Designing a nanobody against a DinB-like protein

How does a binder cover a mostly helical surface where nonpolar and aromatic side chains lie beside acidic ones? Burying the first kind is generally favorable, while burying a charge without a partner is costly. This is the problem posed by our target, a DinB-like domain-containing protein from Bacteroidota. Every structure and binding outcome here is a computer prediction, with nothing measured.

Target sequence: MKAQLLSTLENARQYTMNVAAAMPADNYAFKPDTATWSFNDLLHHIGYGITWCNENYILRKQADWNPPAVTKDAAATQAYLSECFNILQKSIEKTDTDENIIHGFYATLDHITHHRGQATTYLRCQGVTPPEYTY

Starting nanobody, 117 residues: QVQLQESGGGLVQPGGSLRLSCAASGSITSRHVVGWYRQAPGKQREPVAISAVGLPPIYAEPVKGRFTISRDNAQNKVYLQMNSLKPEDTAVYYCWLFNTPPFESSWGQGTQVTVSS

This is the structural model for those sequences.
Amino acid sequence: MKAQLLSTLENARQYTMNVAAAMPADNYAFKPDTATWSFNDLLHHIGYGITWCNENYILRKQADWNPPAVTKDAAATQAYLSECFNILQKSIEKTDTDENIIHGFYATLDHITHHRGQATTYLRCQGVTPPEYTY
Amino acid sequence: QVQLQESGGGLVQPGGSLRLSCAASGSITSRHVVGWYRQAPGKQREPVAISAVGLPPIYAEPVKGRFTISRDNAQNKVYLQMNSLKPEDTAVYYCWLFNTPPFESSWGQGTQVTVSS
């Protein structure tokens, strides 16, 4: 079961990082509407959501919602997002697959999928065709 | 909130088959992740089979190729077809449903499966 979860996570990472890389760095500040997140904020939120779900559901630490400061640099945001995926991967690798891992995994996958779908719309607003969805 | 009730457990000989059924009190939708867990005597409850729409079903290694999870959303039911049963499969089997959101698990009461000669 662990290998199947890790394979699904790697597919989610690859597609999410491809979406992030498809936006020109100069367009990371883009907002579809003044009341929305920028593309940069949206990616940061995806990354923090991964770490929050890992801490609260998998590690069962009662961590408050307290995201780190958002960087304005596209490369730094992509590096943060990639590291958030690494944190979850390590938790799955280190732990026997139990109900906490399963709960945290599917909660995290839902959150990634939801906001990544929004991110592909941001790409289209900037005239960028999103990468092919591989699931 | 959603209530789950398992059925189809019982005593079966090694190499036999059983089909577990799980009835939900509410609608099972494409947003729900569904599955089966089991708890053998003296062990922790462990995942057996998981189904999420749009993904291949996943199975615990000891049951892969012998067990099949399926779902009937129209009847609000989840099934576990268990073939080639072994004494090691003896456990209480729990139906599991996961809401996405609000990221809450619902558990059935469990059904006993005993594989013995």

Numbering runs sequentially along each chain, without an antibody scheme. At the start, the binder's CDR1 loop touches target Y106, CDR2 reaches the target's N-terminal residues, and CDR3 lies along target I102 to D110. The framework also takes part, with binder R45 forming a salt bridge to target E99. Each design is made from the best so far, called the parent sequence.

1. Problem: What does F98->L, exchanging an aromatic ring in CDR3 for a branched chain, do? Solution: It is predicted to be helpful and is carried forward. Leucine keeps target H103 and Y106 but gives up A107. Elsewhere, binder A52 comes against target Y106, and binder T100 leaves target D110. The smaller nonpolar group may let the loops settle differently around the tyrosine.

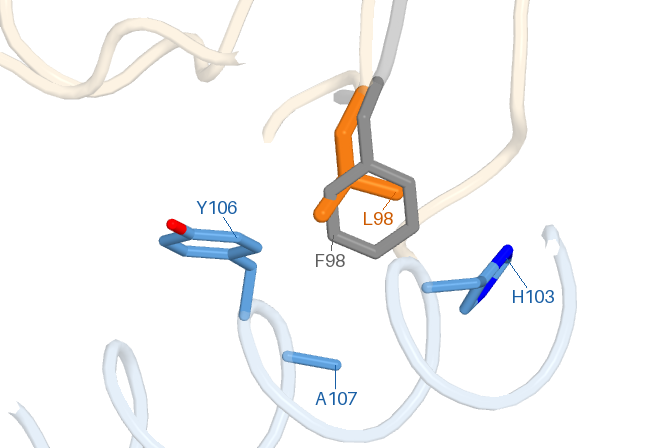
F98->L beside target H103, Y106 and A107, with the old side chain gray, the new one orange and target residues blue. Only one of the repeated predictions is pictured each time, with dashes for its possible hydrogen bonds; the discussion ignores those that don't recur across predictions.

2. Problem: How does V33->S/L55->R/F103->Y, adding polarity to all three loops, fare? Solution: It ranks far lower, and no reliable binding arrangement emerges. In the parent sequence, binder V33 rests on target Y106, binder L55 on target T8, and binder F103 on target A107 and D110. Disturbed nonpolar packing is plausible, but no single mutation can be blamed.

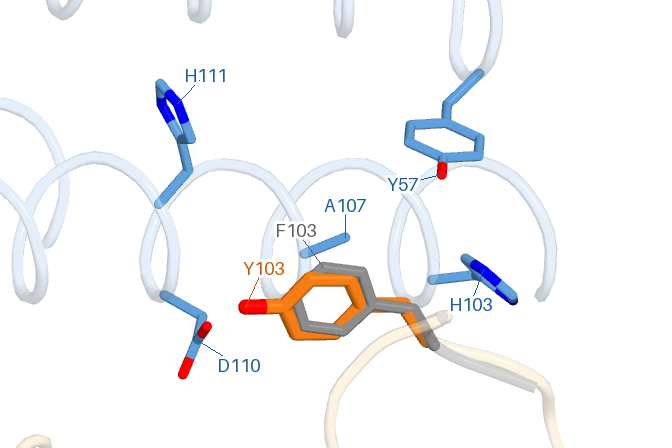
F103->Y overlaid on the parent's pose, near target H103, A107 and D110.

3. Problem: What follows from L55->V/L98->R/P101->R, which shortens a CDR2 side chain and puts two arginines in CDR3? Solution: A large predicted loss follows, leaving the binder's placement uncertain. Binder L55 meets target T8 in the parent sequence, while L98 lies against target H103 and Y106, and P101 grazes target D110. Burying a charge at 98 may be costly, though the three effects cannot be separated.

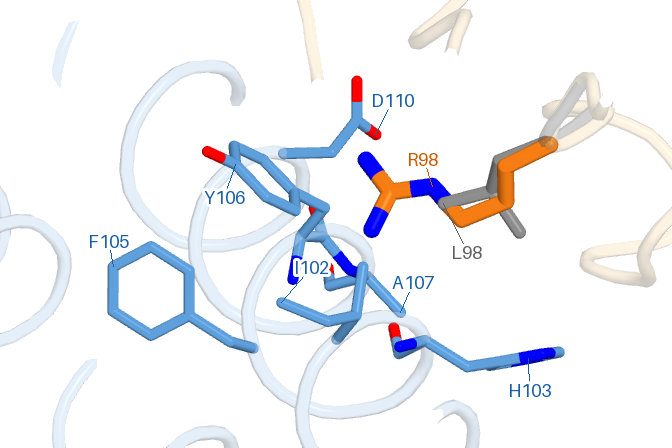
L98->R overlaid on the parent's pose, near target H103, Y106, A107 and D110.

4. Problem: How does V33->M, a longer nonpolar side chain in CDR1, compare? Solution: It is predicted to be very harmful, and the complex cannot be modelled with confidence. Valine sits directly on target Y106. Since methionine is also hydrophobic, the likely difficulty is shape: there may be room beside that ring only for something compact.

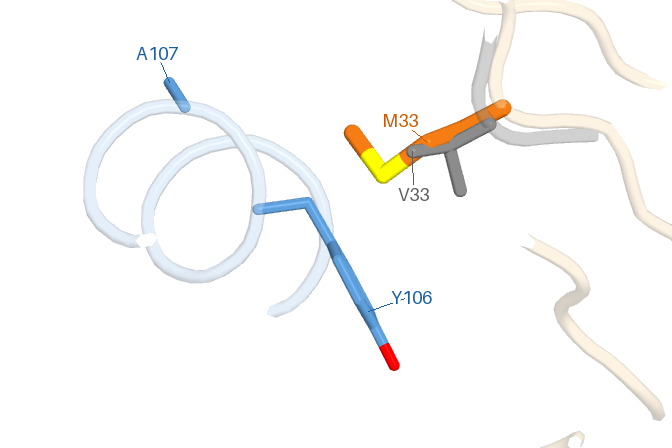
V33->M beside target Y106 and A107.

5. Problem: Where does R31->Q/G54->K/F103->I, with one mutation in each loop, rank? Solution: Far lower, with no dependable fit. Glutamine removes the charge that binder R31 pairs with target D110. Lysine adds bulk where glycine skims target Y135, and isoleucine replaces the ring lying on target A107 and D110. Any of these could contribute.

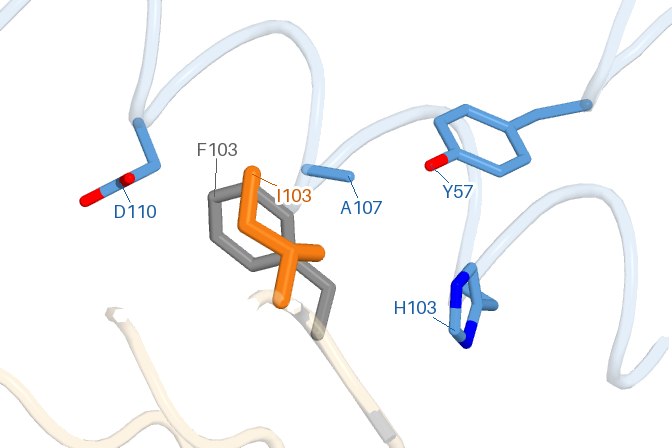
F103->I beside target Y57, H103, A107 and D110.

6. Problem: Does I50->L, which moves a methyl branch in CDR2, matter? Solution: Yes, it brings a predicted loss. Leucine still touches target I102 and Y106 and adds target M1, but binder L98 loses its contact with target Y106. The branching may affect how neighboring side chains share this tyrosine, so a contact gained locally need not improve the whole interface.

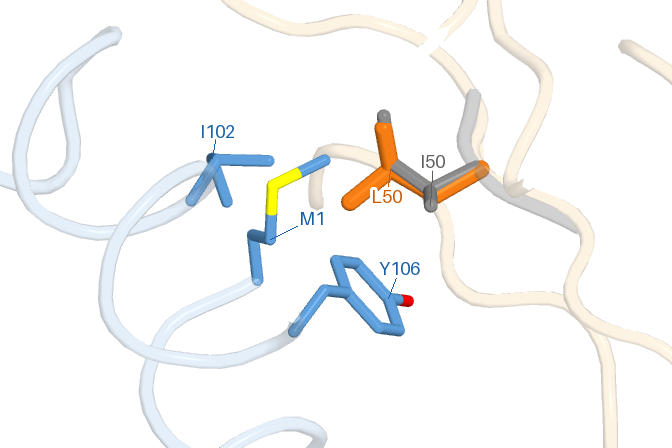
I50->L beside target M1, I102 and Y106.

7. Problem: What happens with L98->K, placing a flexible, positive side chain in CDR3? Solution: The design ranks far lower and finds no convincing seat on the target. Leucine lies against target H103 and Y106. Lysine offers a hydrocarbon stem, but its charged tip would probably have to shed water there without adequate compensation.

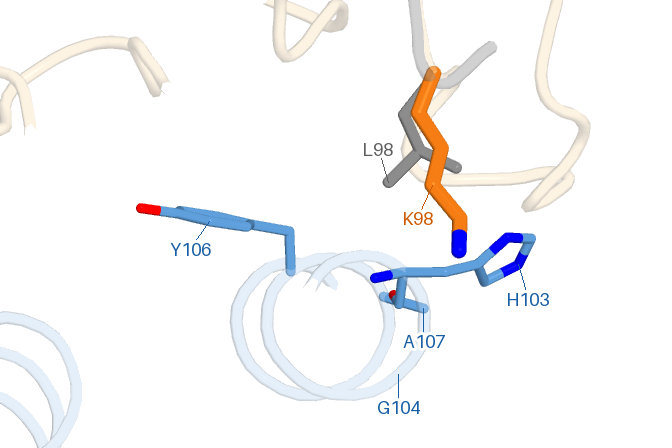
L98->K overlaid on the parent's pose, near target H103, Y106 and A107.

8. Problem: What of R31->L, trading a CDR1 charge for a hydrophobic group? Solution: The predicted loss is large, and the bound geometry is in doubt. Arginine forms a salt bridge with target D110, which leucine cannot do. Because this mutation stands alone, it suggests that the acid needs a charged partner more than a nonpolar cover.

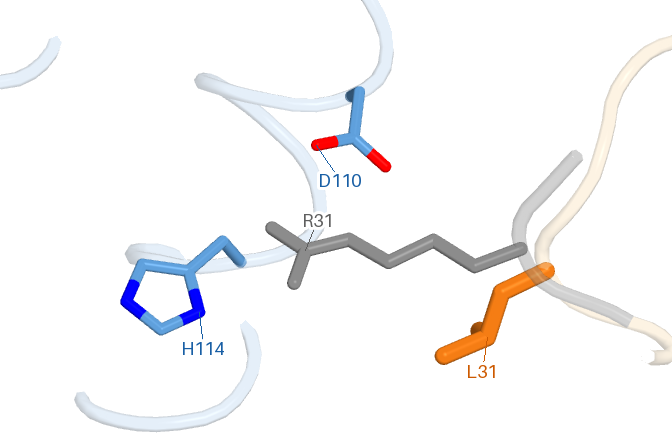
R31->L beside target D110 and H114.

9. Problem: How does the target receive I58->T/F103->R, making CDR2 and CDR3 more polar? Solution: The pair is predicted to be very harmful, yielding no trustworthy complex. In the parent sequence, binder I58 touches target M1, Q4, L5 and Y106, while binder F103 covers target A107 and D110. Arginine might seem a match for that acid, but a nearby opposite charge guarantees nothing. Either mutation, or both, could be responsible.

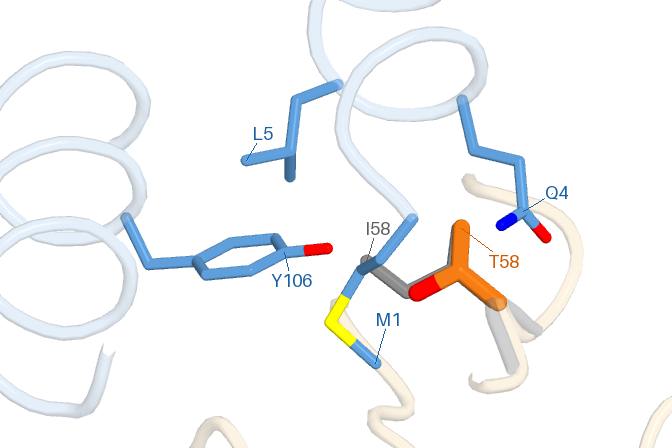
I58->T overlaid on the parent's pose, near target M1, Q4, L5 and Y106.

10. Problem: What does a small, neutral hydroxyl side chain do in CDR3, as in L98->S? Solution: It gives a large predicted loss, with no well-defined docking. Serine lacks most of the carbon surface that leucine presents to target H103 and Y106. Avoiding charge at this position is apparently not enough.

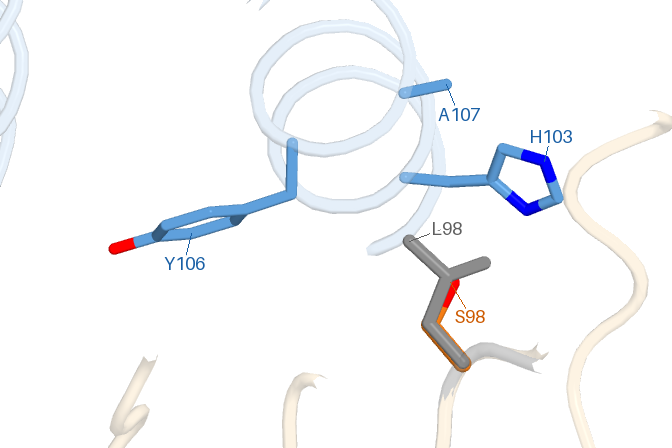
L98->S overlaid on the parent's pose, near target H103, Y106 and A107.

11. Problem: And L98->T, which offers a methyl group alongside the hydroxyl? Solution: This design also ranks far lower, and its position on the target is unresolved. Threonine is branched, but shorter and more polar than leucine. Taken with lysine and serine, it implies that the surface around target H103 and Y106 prefers a sizeable hydrophobic partner.

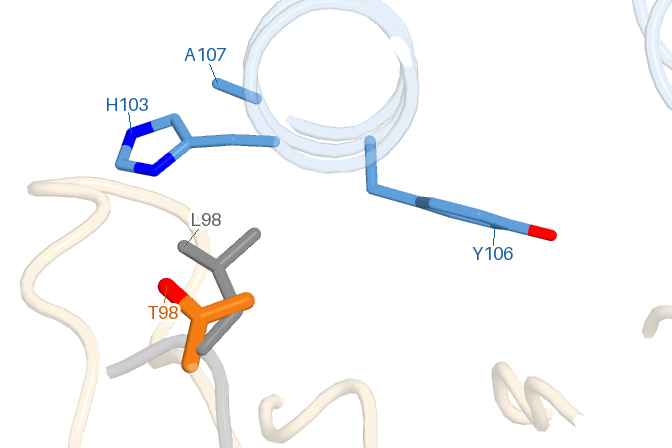
L98->T overlaid on the parent's pose, near target H103, Y106 and A107.

12. Problem: What comes of I58->A, cutting a CDR2 side chain back to a methyl group? Solution: It is a predicted gain and gives the new parent sequence. Alanine keeps target M1 and Q4 while releasing L5 and Y106. Binder P57 gains a backbone hydrogen bond to target Q4, and binder Y59 bonds backbone to backbone with target M1. Less bulk probably lets this stretch approach the target's N-terminus more closely.

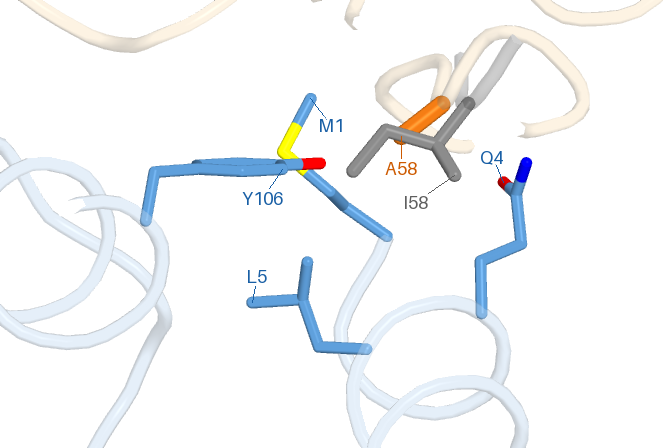
I58->A beside target M1, Q4, L5 and Y106.

13. Problem: How does S105->M, a longer and greasier residue late in CDR3, perform? Solution: It is predicted to be very harmful. Methionine presses against target H103, which serine only brushes. However, the backbone bonds from binder P57 to target Q4 and from binder Y59 to target M1 disappear, and binder P47 leaves target T97. The added bulk may shift the binder at the expense of distant contacts.

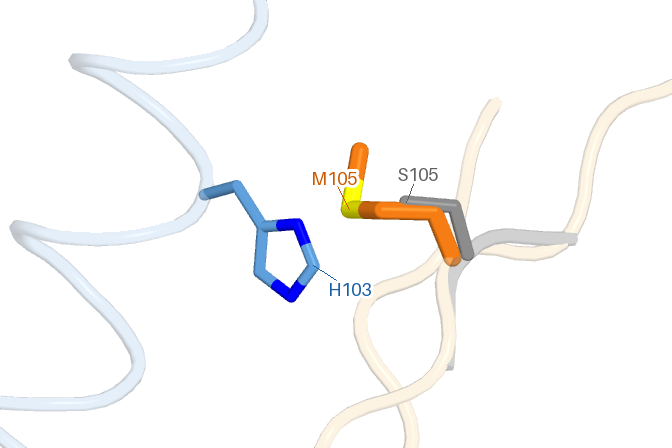
S105->M beside target H103.

14. Problem: Where does L55->V/S105->N, with a shorter branch in CDR2 and an amide in CDR3, rank? Solution: Higher, so both mutations join the parent sequence. Valine retains target T8 and adds L109, while asparagine, like serine, hardly meets target H103. Backbone hydrogen bonds appear from binder G54 to target Y133 and from binder P102 to target Y57, and binder Y37 reaches target I102, although binder P57 loses its bond to target Q4. The broader footprint may explain the gain, but neither mutation is tested alone.

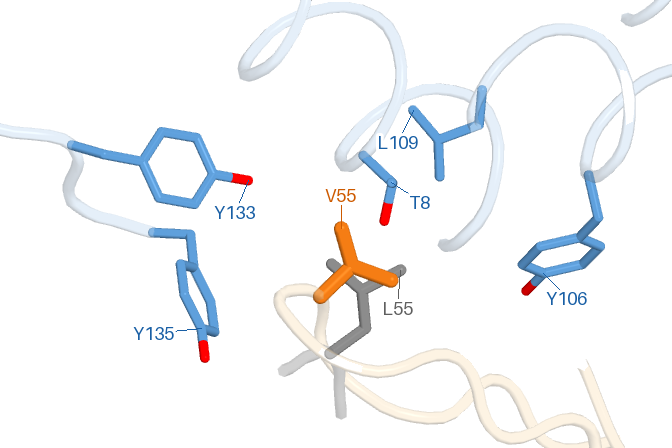
L55->V beside target T8, L109, Y133 and Y135.

15. Problem: What is the effect of Y59->I/P101->L, replacing a CDR2 aromatic and a CDR3 proline? Solution: A large predicted loss results. Position 59 keeps its backbone bond to target Q4, but position 101 loses its faint touch on target D110. Binder T100 now leans on that acid, while binder R31 stops packing against it. Binder L98 also leaves target A107, and binder P102 loses its bond to target Y57. Removing proline may reshape CDR3, though the tyrosine could matter too.

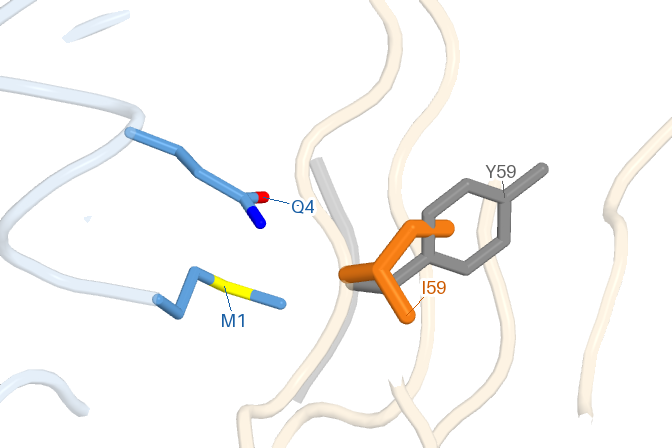
Y59->I beside target M1 and Q4.

16. Problem: How does G54->A/L98->F/P102->T fare, adding a methyl in CDR2 while restoring a ring and replacing a proline in CDR3? Solution: It is predicted to be helpful, and all three mutations are kept. Binder A54 preserves the backbone bond to target Y133, and F98 meets target H103 and A107 where leucine met Y106 and A107. Binder T102 makes no lasting contact, giving up the bond to target Y57. Binder T100 gains target A107 and a hydrogen bond to D110, and binder W96 reaches target H103. These may outweigh the lost packing of binder R31 on target D110 and binder Y37 on target I102, and the lost backbone bond from binder F103 to target H103. Phenylalanine may suit the altered loop or simply be carried by its companions.

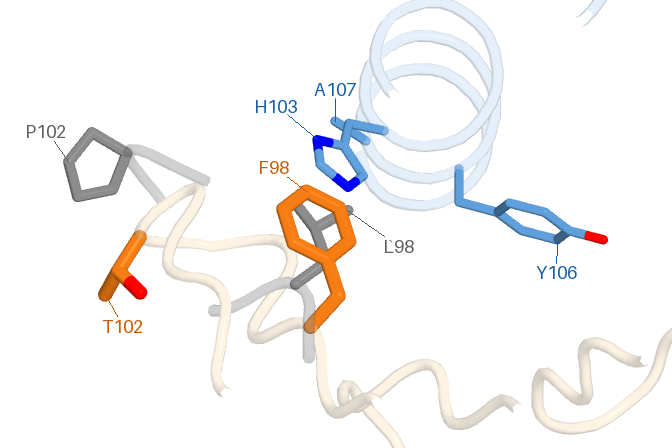
L98->F/P102->T with target H103, Y106 and A107.

17. Problem: What about R31->T/A58->Y, shrinking a CDR1 residue and enlarging one in CDR2? Solution: The design ranks far lower, without a credible bound structure. Threonine cannot reproduce arginine's salt bridge to target D110, and tyrosine may crowd the place where alanine meets target M1. Both readings agree with the earlier single mutations, but their shares are unknown.

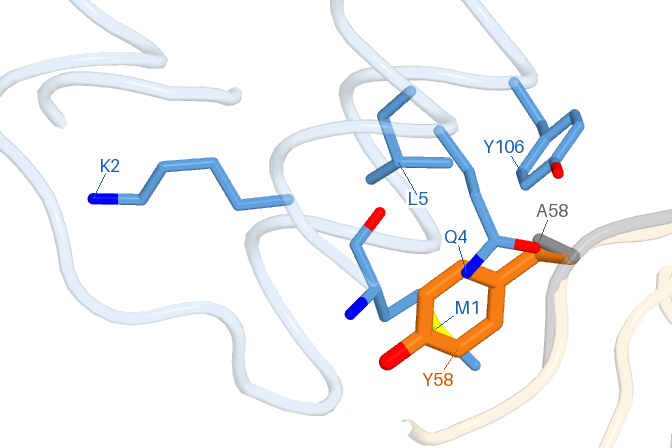
A58->Y overlaid on the parent's pose, near target M1, Q4, L5 and Y106.

18. Problem: What results from A52->G/Y59->S/P101->D, trimming CDR2 twice and adding an acid to CDR3? Solution: The predicted loss is large, and the binder cannot be placed reliably. Glycine removes the methyl resting on target Y106, and aspartate may repel target D110, which proline only skirts. Binder Y59 bonds to target Q4 through its backbone, so that contact does not explain any cost of serine. The causes remain entangled.

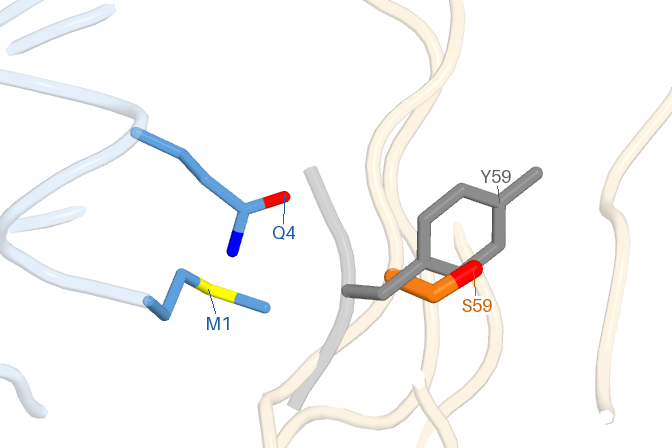
Y59->S overlaid on the parent's pose, near target M1 and Q4.

The best overall is design 16, which ranks far higher than the start and has a confidently predicted interface. Its net mutations are G54->A/L55->V/I58->A/P102->T/S105->N, with position 98 back at phenylalanine.

Final sequence: QVQLQESGGGLVQPGGSLRLSCAASGSITSRHVVGWYRQAPGKQREPVAISAVAVPPAYAEPVKGRFTISRDNAQNKVYLQMNSLKPEDTAVYYCWLFNTPTFENSWGQGTQVTVSS

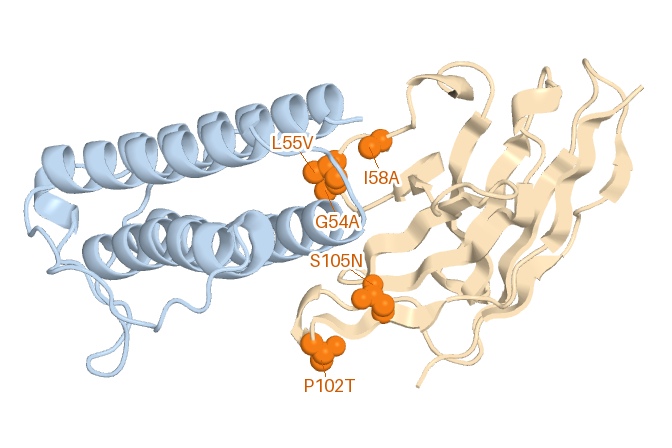
The whole final complex, with the target pale blue, the binder pale orange and side chains that differ from the start as orange spheres.

What, then, does this target want? The predictions favor a closely fitted nonpolar center. Binder V33, I50 and A52 surround target Y106, where even methionine at 33 or leucine at 50 ranks lower. Binder W96, F98 and F103 cover target I102, H103 and A107, and position 98 appears to need a substantial hydrophobic group, leucine or phenylalanine. Keeping binder F103 is prudent, although it is only ever changed alongside other residues.

Around that center, the favored design gives the acids partners: binder R31 and T100 for target D110, and binder R45, never varied here, for target E99. In CDR2 it has a small alanine at 58 beside the target's N-terminus, valine at 55, and backbone hydrogen bonds to target Q4 and Y133. At 105 it has asparagine, which in the final model hydrogen bonds to target H103. The predictions argue against removing the charge at binder position 31, putting charged or small polar residues at 98, placing methionine at 105 and, less certainly, adding bulk at 58 or replacing the proline at 101.